# Reading a nanobody interface, one substitution at a time

The target is a YCII-related domain-containing protein from *Trebonia kvetii*. The binder is a nanobody, a single antibody domain that meets its target mostly through three loops, CDR1 to CDR3. Both are numbered sequentially from the first residue shown.

Target sequence: MKYMLIIYGNDELWNSVEPAEQQRLFAAFDEFNKSHYASGELLGAYGMADPAATKLVRLRDGQPAVTDGPYLETKEYLASWYLIDVDSEQRALEIAAALPSAVYQPAEVWPILHEASSETGADMGIA

Starting nanobody: QVQLQESGGGLVQAGGSLRLSCAGSGRTDYVAETAWFRQAPGKEREFVSSISLITGSTVYRDSVKGRFTIARDNAANAVYLQMNSLKPEDTAVYYCAAGMLYGLGRYWGQGTQVTVSS

Structure prediction before any mutation:
Amino acid sequence: MKYMLIIYGNDELWNSVEPAEQQRLFAAFDEFNKSHYASGELLGAYGMADPAATKLVRLRDGQPAVTDGPYLETKEYLASWYLIDVDSEQRALEIAAALPSAVYQPAEVWPILHEASSETGADMGIA
Amino acid sequence: QVQLQESGGGLVQAGGSLRLSCAGSGRTDYVAETAWFRQAPGKEREFVSSISLITGSTVYRDSVKGRFTIARDNAANAVYLQMNSLKPEDTAVYYCAAGMLYGLGRYWGQGTQVTVSS
Repeated sequence: MKYMLIIYGNDELWNSVEPAEQQRLFAAFDEFNKSHYASGELLGAYGMADPAATKLVRLRDGQPAVTDGPYLETKEYLASWYLIDVDSEQRALEIAAALPSAVYQPAEVWPILHEASSETGADMGIA
Repeated sequence: QVQLQESGGGLVQAGGSLRLSCAGSGRTDYVAETAWFRQAPGKEREFVSSISLITGSTVYRDSVKGRFTIARDNAANAVYLQMNSLKPEDTAVYYCAAGMLYGLGRYWGQGTQVTVSS
């Protein structure tokens, strides 16, 4: 089953980390990514642009109406996320706990309930 | 940590050009993104442009597309914003910001003033 792991940005928190510890965290993330790609459990790791680069899009009178995002402005913002595929929720939680950031703030673990077919566009369903 | 210094601001007539530079020092090898923001008096800070230091992909605010260009200079460890066809509404303090890999921090420069006279 696939899960989305979310790492939130928080400027106050992350900018307060000492330089030597920050360097250790970067190296730990590099190793985390390498090992979980090698196990086949990590399918993608994605860093997001600054939330101010986001756009809100709606349809008005048949035309796209585009405004600046984000939709929700909060202290925590979507900074990066991981797509994993594992055999159990327990394993997803173990991987999330192994994130180098986990000692500083919680990661969110979102089960992916369904996935649309790339061939038909139809919902593939969840067993 | 990353420290950022903007330069290249000034006074220019409408239709003119300026080039802003954002020089980084410190832990710059883990910077994933550099972005430019601006803030006019009495207004909120707004996004102008960004560049991924990983992919080279760029993003622009709609009002500056075709007039502004963001690019990196790896030799100088800097990112610049080329601003052409400047308008009075581009008048603001311009800030660069550095987003770190893995979401592990975001750092801001001190800002540089850009004033466009009509």

The structures below are computer predictions, and each outcome is a computed judgement of the binding interface; nothing here has been measured.

## The site on the target

The nanobody sits mainly on the target's helices. Trp14, Leu25, Phe26 and Phe29 offer a greasy, largely aromatic surface. Around it are polar and acidic residues: Asp11, Gln22, Gln23 and Asp30 on helices, Asp50 in a loop, and Asp68 on a strand.

In the starting model, CDR3 covers much of the greasy surface, while CDR1 runs along its edge. Framework residues help too: the binder's Arg61 forms a salt bridge with the target's Asp68, and its Phe47 rests on Ala52 and Ala53. Each mutant below is compared with the incumbent, the best design so far, which begins as the starting nanobody.

## CDR3 over the greasy patch, CDR1 at its edge

The first mutant is L104K. In the incumbent, the binder's Leu104, in CDR3, nestles among the target's Trp14, Leu25, Phe26 and Phe29, and its backbone hydrogen-bonds to Gln22. With L104K in place, binding is predicted to fall, so the incumbent stays. The model gives no trustworthy placement for Lys104, so its new contacts can't be read. A likely reason is that a charged side chain is poorly suited to such a greasy setting.

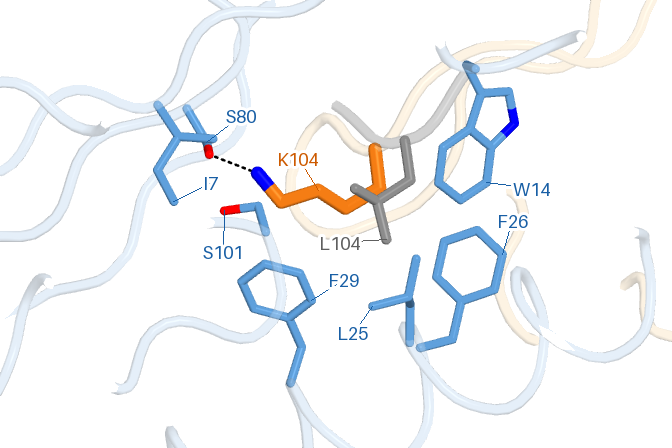
Close-up of L104K, with the target's Trp14, Leu25, Phe26 and Phe29 in blue, the old side chain in gray and the new one in orange. Dashes in these pictures mark polar contacts in a single prediction; the text counts only contacts that most of the models share.

Y30T changes CDR1, where the binder's Tyr30 lies against the target's Phe26. Scored against the incumbent, the Y30T mutant comes out as equivalent in the prediction, and it is not carried forward. Thr30 still touches Phe26, although the backbone hydrogen bond from the binder's Gln1 to the target's Gln22 disappears. Perhaps the tyrosine ring adds little here that a smaller side chain can't supply.

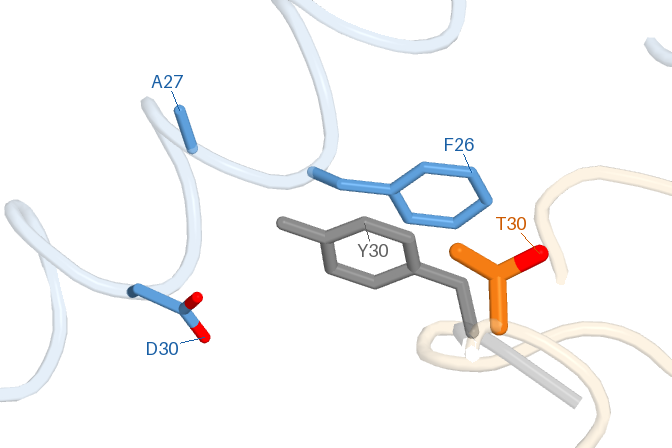
Close-up of Y30T beside the target's Phe26, Ala27 and Asp30.

Y107H is at the far end of CDR3. The binder's Tyr107 packs against the target's Asn15 and hydrogen-bonds to Gln22. The predicted effect of Y107H on binding is neutral, and the incumbent stays. His107 makes only slight contact with Asn15 and Gln22, and Gln1 again loses its backbone hydrogen bond to Gln22. The prediction seems not to depend heavily on Tyr107's contacts.

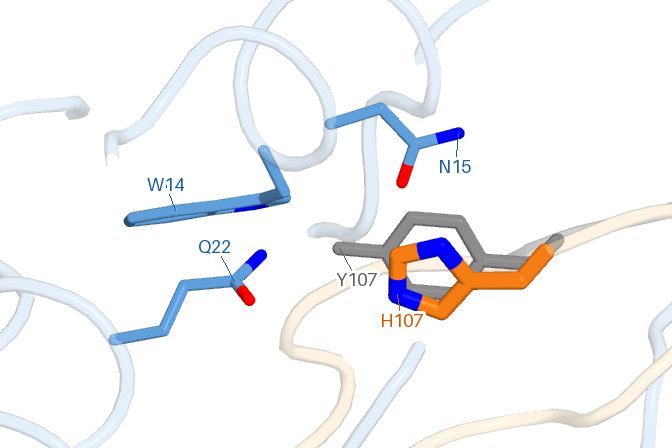
Close-up of Y107H near the target's Trp14, Asn15 and Gln22.

Y102G removes a whole side chain from CDR3. The binder's Tyr102 packs on the target's Phe26 and Phe29 and hydrogen-bonds to Asp30. Set against the incumbent, the Y102G mutant is predicted to be the inferior binder, and it is dropped. Position 102 can't be placed reliably in the new model. Glycine has no side chain with which to replace either the aromatic packing or the hydrogen bond, which probably explains the loss.

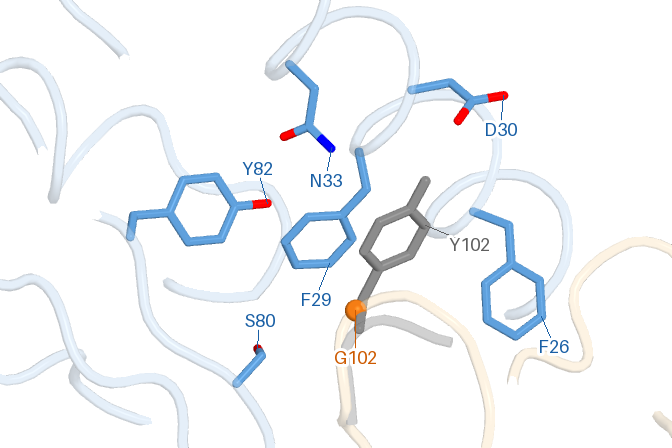
Close-up of Y102G facing the target's Phe26, Phe29 and Asp30.

## The edge near Asp30 and Gln23

Y30R returns to CDR1, where the incumbent's Tyr30 touches the target's Phe26 and makes no other listed contact. With Y30R in place, binding is predicted to rise, and this mutant becomes the incumbent. The binder's Arg30 keeps the contact with Phe26 and adds a salt bridge to the target's Asp30. That pairing of opposite charges is the likely source of the gain.

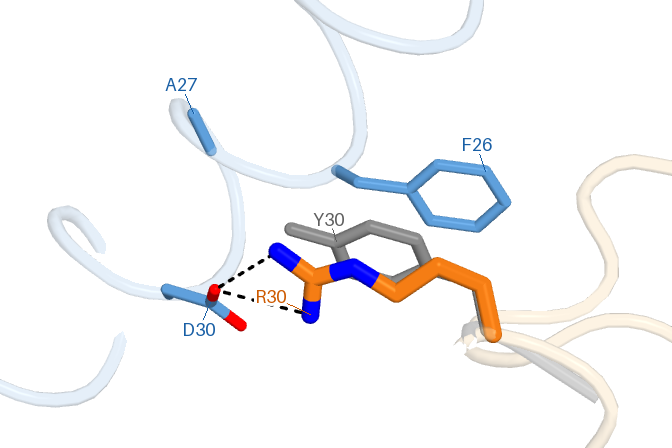
Close-up of Y30R beside the target's Phe26, Ala27 and Asp30.

R27N lies nearby in CDR1. The binder's Arg27 packs against the target's Gln23. Compared with the incumbent, R27N is predicted to be equivalent, so Arg27 is kept. Asn27 exchanges that packing for a hydrogen bond to the same glutamine. One polar contact may simply stand in for another.

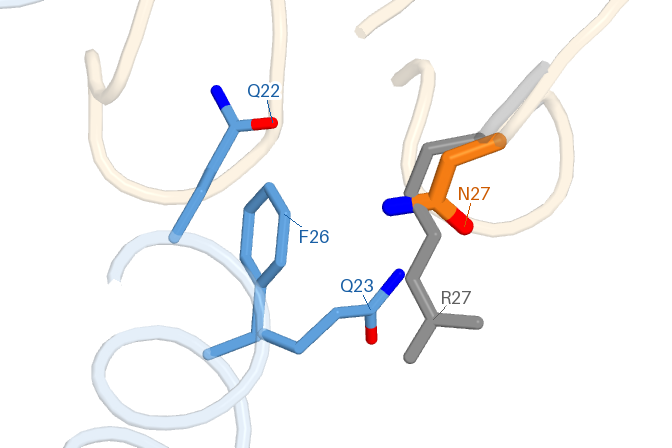
Close-up of R27N near the target's Gln22, Gln23 and Phe26.

L101M swaps one greasy CDR3 side chain for another. The binder's Leu101 packs on the target's Phe26. The effect of L101M on binding is predicted to be positive, and Met101 joins Arg30 in the new incumbent. Met101 also packs on Phe26, so the listed contacts don't explain the improvement.

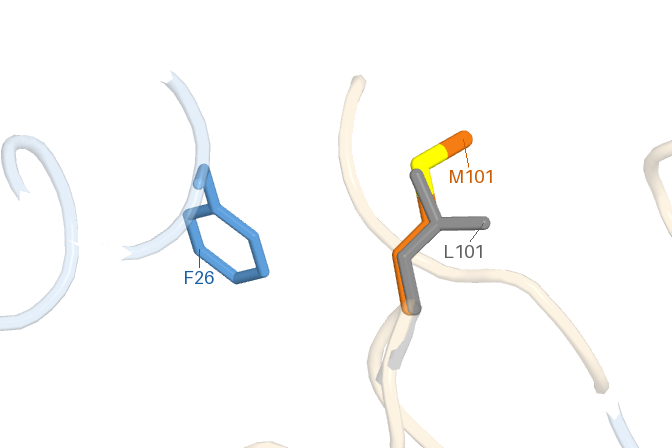
Close-up of L101M against the target's Phe26.

## The greasy center and the acidic pair

L104D revisits the leucine held among Trp14, Leu25, Phe26 and Phe29, this time with a negatively charged replacement. Set against the incumbent, the L104D mutant is predicted to be far inferior, and Leu104 stays. There is no dependable position for Asp104 in the model. As with lysine at this position, a charged group in greasy surroundings is the probable problem.

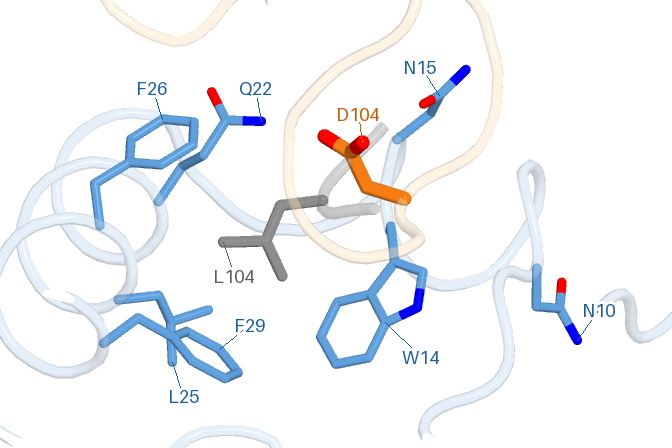
Close-up of L104D, laid onto the earlier design's pose, with the target's Trp14, Gln22, Leu25, Phe26 and Phe29.

R106K concerns the CDR3 residue that meets two acids. The binder's Arg106 forms salt bridges with the target's Asp11 and Asp50, packs on Asp11, and makes a backbone hydrogen bond to Asn15. With R106K in place, binding is predicted to improve, and Lys106 enters the incumbent. Lys106 keeps every one of those contacts. Retaining the positive charge explains why they survive, but not why lysine scores better than arginine.

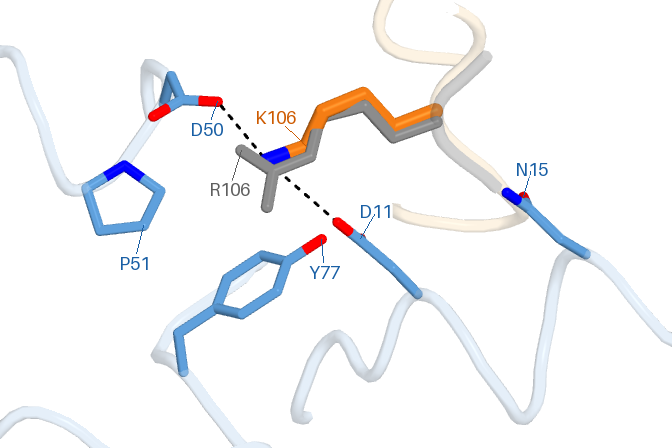
Close-up of R106K near the target's Asp11, Asn15, Asp50 and Tyr77.

R27K keeps the charge at position 27, where the binder's Arg27 packs on the target's Gln23. Judged against the incumbent, R27K is predicted to be equivalent, and Arg27 remains. Lys27 makes only a faint contact with Gln23. This CDR1 position appears to contribute little, since asparagine also left the prediction level.

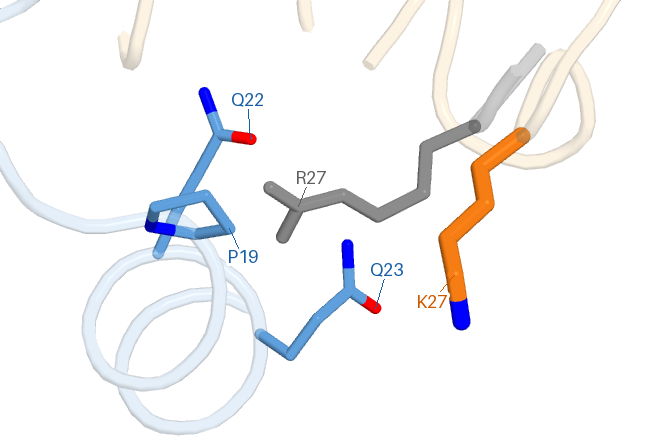
Close-up of R27K near the target's Pro19, Gln22 and Gln23.

## Arg30 and its CDR3 neighbors

One mutant combines R30S with M101L. In the incumbent, the binder's Arg30 packs on the target's Phe26 and forms a salt bridge with Asp30, while Met101 also packs on Phe26. The predicted effect of R30S and M101L together is strongly negative, and neither is kept. Ser30 touches Phe26 and hydrogen-bonds to Gln23, but has no charge to pair with Asp30; Leu101 still packs on Phe26. The missing salt bridge may matter, but this pair can't divide the blame.

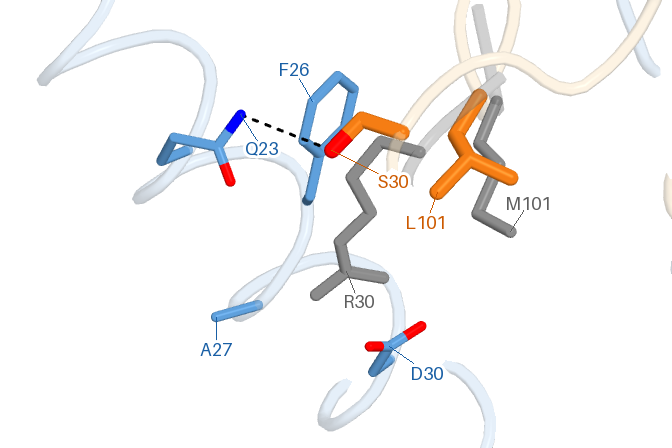
Close-up of R30S and M101L near the target's Gln23, Phe26 and Asp30.

G105P alters the glycine between Leu104 and Lys106 in CDR3. The binder's Gly105 only grazes the target's Trp14 and Asn15. Set against the incumbent, the G105P mutant is predicted to be much the weaker binder, and Gly105 stays. The model doesn't settle on a reliable placement for Pro105. Proline is far more rigid than glycine, so it may disturb the loop that holds its neighbors in place.

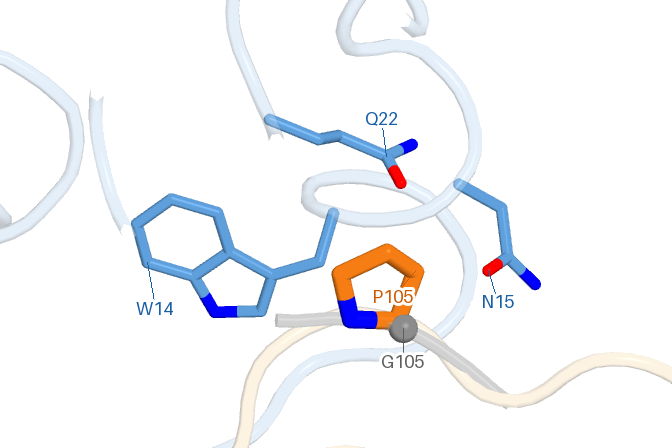
Close-up of G105P near the target's Trp14, Asn15 and Gln22.

Another double mutant joins R30G to K106R. The incumbent's Arg30 has its Phe26 contact and Asp30 salt bridge, and Lys106 bridges to Asp11 and Asp50. With R30G and K106R in place, binding is predicted to fall sharply, and the incumbent stands. Gly30 only skims Phe26 and loses the salt bridge. Arg106 keeps both of its salt bridges and also packs on the target's Tyr77. The lost contacts are thus at position 30, though the two effects aren't separated here.

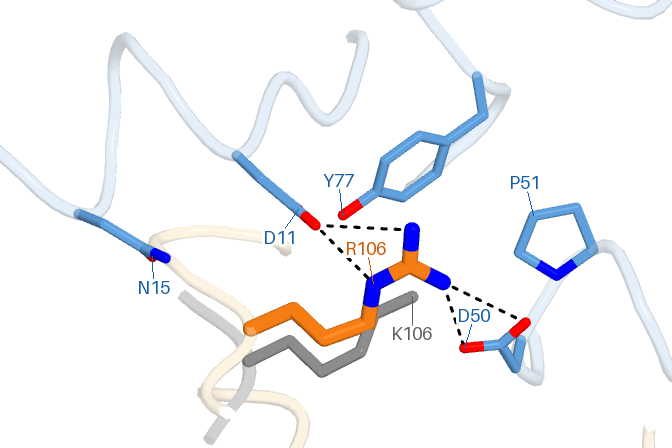
Close-up of K106R, from the mutant that also carries R30G, near the target's Asp11, Asn15, Asp50 and Tyr77.

R30Y puts the original tyrosine back in place of the arginine that contacts the target's Phe26 and Asp30. Ranked against the incumbent, R30Y is predicted to be worse, so Arg30 is retained. Tyr30 packs on Phe26 and hydrogen-bonds to Asp30, but Met101 loses its own contact with Phe26. A neutral side chain can't form the salt bridge, which fits the decline.

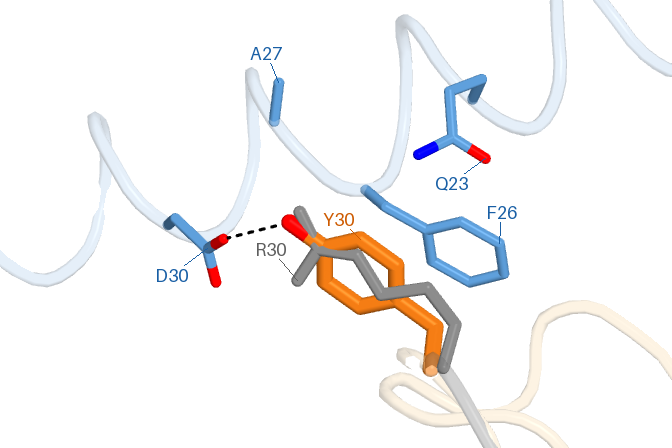
Close-up of R30Y near the target's Gln23, Phe26 and Asp30.

R30A trims the same arginine to a small, uncharged side chain. The effect of R30A on binding is predicted to be negative, and the incumbent is unchanged. Ala30 still packs on Phe26, but the salt bridge to Asp30 is gone. This again suggests that touching Phe26 is not enough to match arginine here.

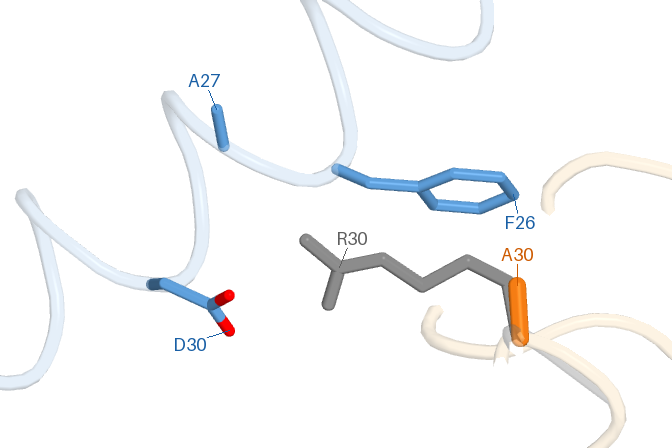
Close-up of R30A beside the target's Phe26, Ala27 and Asp30.

## The CDR3 glycines and the edge of CDR1

G105R places a large, charged side chain where the binder's Gly105 barely meets the target's Trp14 and Asn15. Set against the incumbent, the G105R mutant is predicted to be far inferior, and it is rejected. Arg105 does gain contacts: it packs on Asn15 and Gln22 and hydrogen-bonds to the backbone of Asn15 and Val17. Meanwhile, Leu104 loses its backbone hydrogen bond to Gln22, and Lys106 no longer packs on Asp11. The added bulk may disturb these neighbors at a cost greater than the new contacts repay.

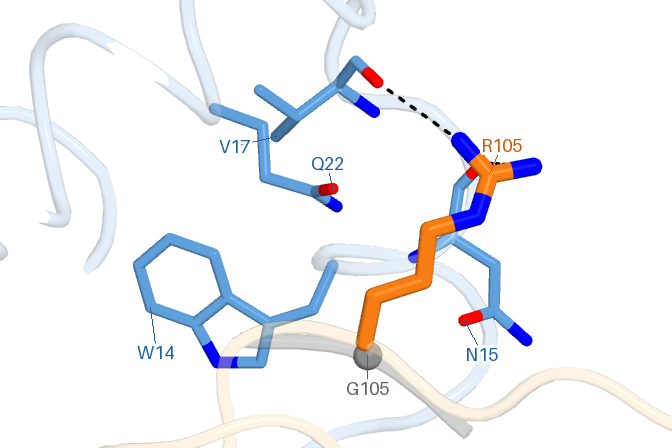
Close-up of G105R near the target's Trp14, Asn15, Val17 and Gln22.

R27T and G99R arrive together. The binder's Arg27 packs on the target's Gln23, while Gly99, at the start of CDR3, has no steady contact with the target. With R27T and G99R in place, binding is predicted to rise, and both are carried forward. Thr27 lightly touches Gln22 and Gln23. Arg99 packs on and hydrogen-bonds to the target's Tyr77, and Gln1 regains its backbone hydrogen bond to Gln22. Lys106 loses its salt bridge with Asp11. The new Tyr77 contacts are a plausible source of the gain, but neither substitution was tested alone.

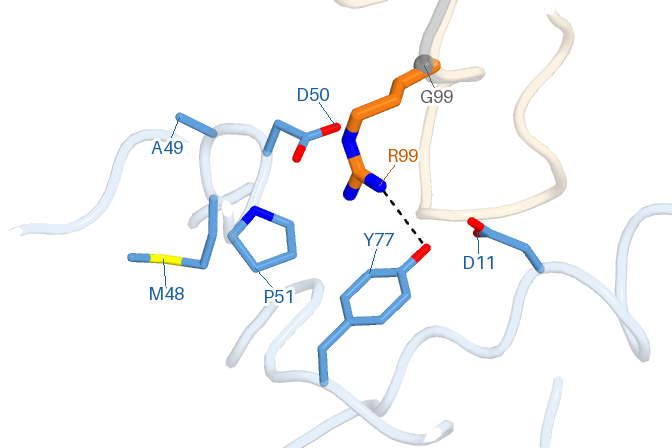
Close-up of G99R, from the mutant that also carries R27T, near the target's Asp11, Asp50 and Tyr77.

## The final design

That last incumbent is the overall best. It carries R27T, Y30R, G99R, L101M and R106K, and is predicted to bind far better than the starting nanobody. Confidence in its modelled interface is moderate.

Final nanobody: QVQLQESGGGLVQAGGSLRLSCAGSGTTDRVAETAWFRQAPGKEREFVSSISLITGSTVYRDSVKGRFTIARDNAANAVYLQMNSLKPEDTAVYYCAARMMYGLGKYWGQGTQVTVSS

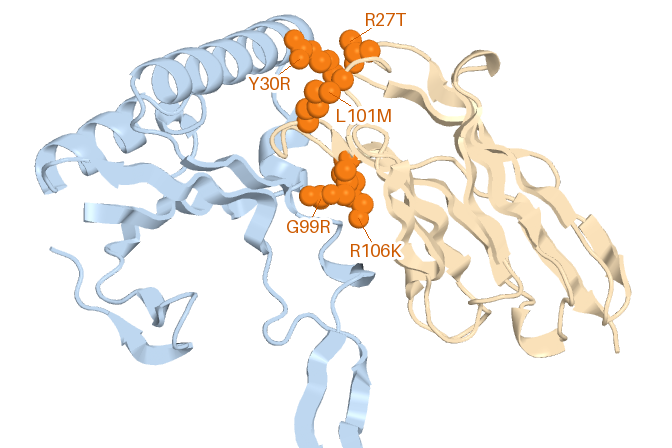
The whole final complex, with the target in pale blue, the binder in pale orange and the side chains that differ from the start as orange spheres.

## What this target wants from a binder

The predictions favor a greasy CDR3 center. Leu104 belongs among Trp14, Leu25, Phe26 and Phe29, and both charged replacements there are predicted to weaken binding. Tyr102 supplies aromatic packing and a polar contact with Asp30; glycine is a poor substitute. Methionine is favored over leucine at 101, for reasons the contacts don't show.

Around that center, positive charge suits the target's acids. Arginine is the best residue tried at 30, where it can reach both Phe26 and Asp30. At 106, lysine is favored over arginine, although both can pair with Asp50. Arg99 may help through Tyr77, but its evidence is tied to R27T.

Gly105 is best left alone: proline and arginine are both predicted to be highly damaging. Positions 27 and 107 look more forgiving in the substitutions tried, which makes them reasonable places to explore. The broad lesson is to keep the center greasy, place positive charge beside the acids, and not assume that an added contact is worth disturbing the loop.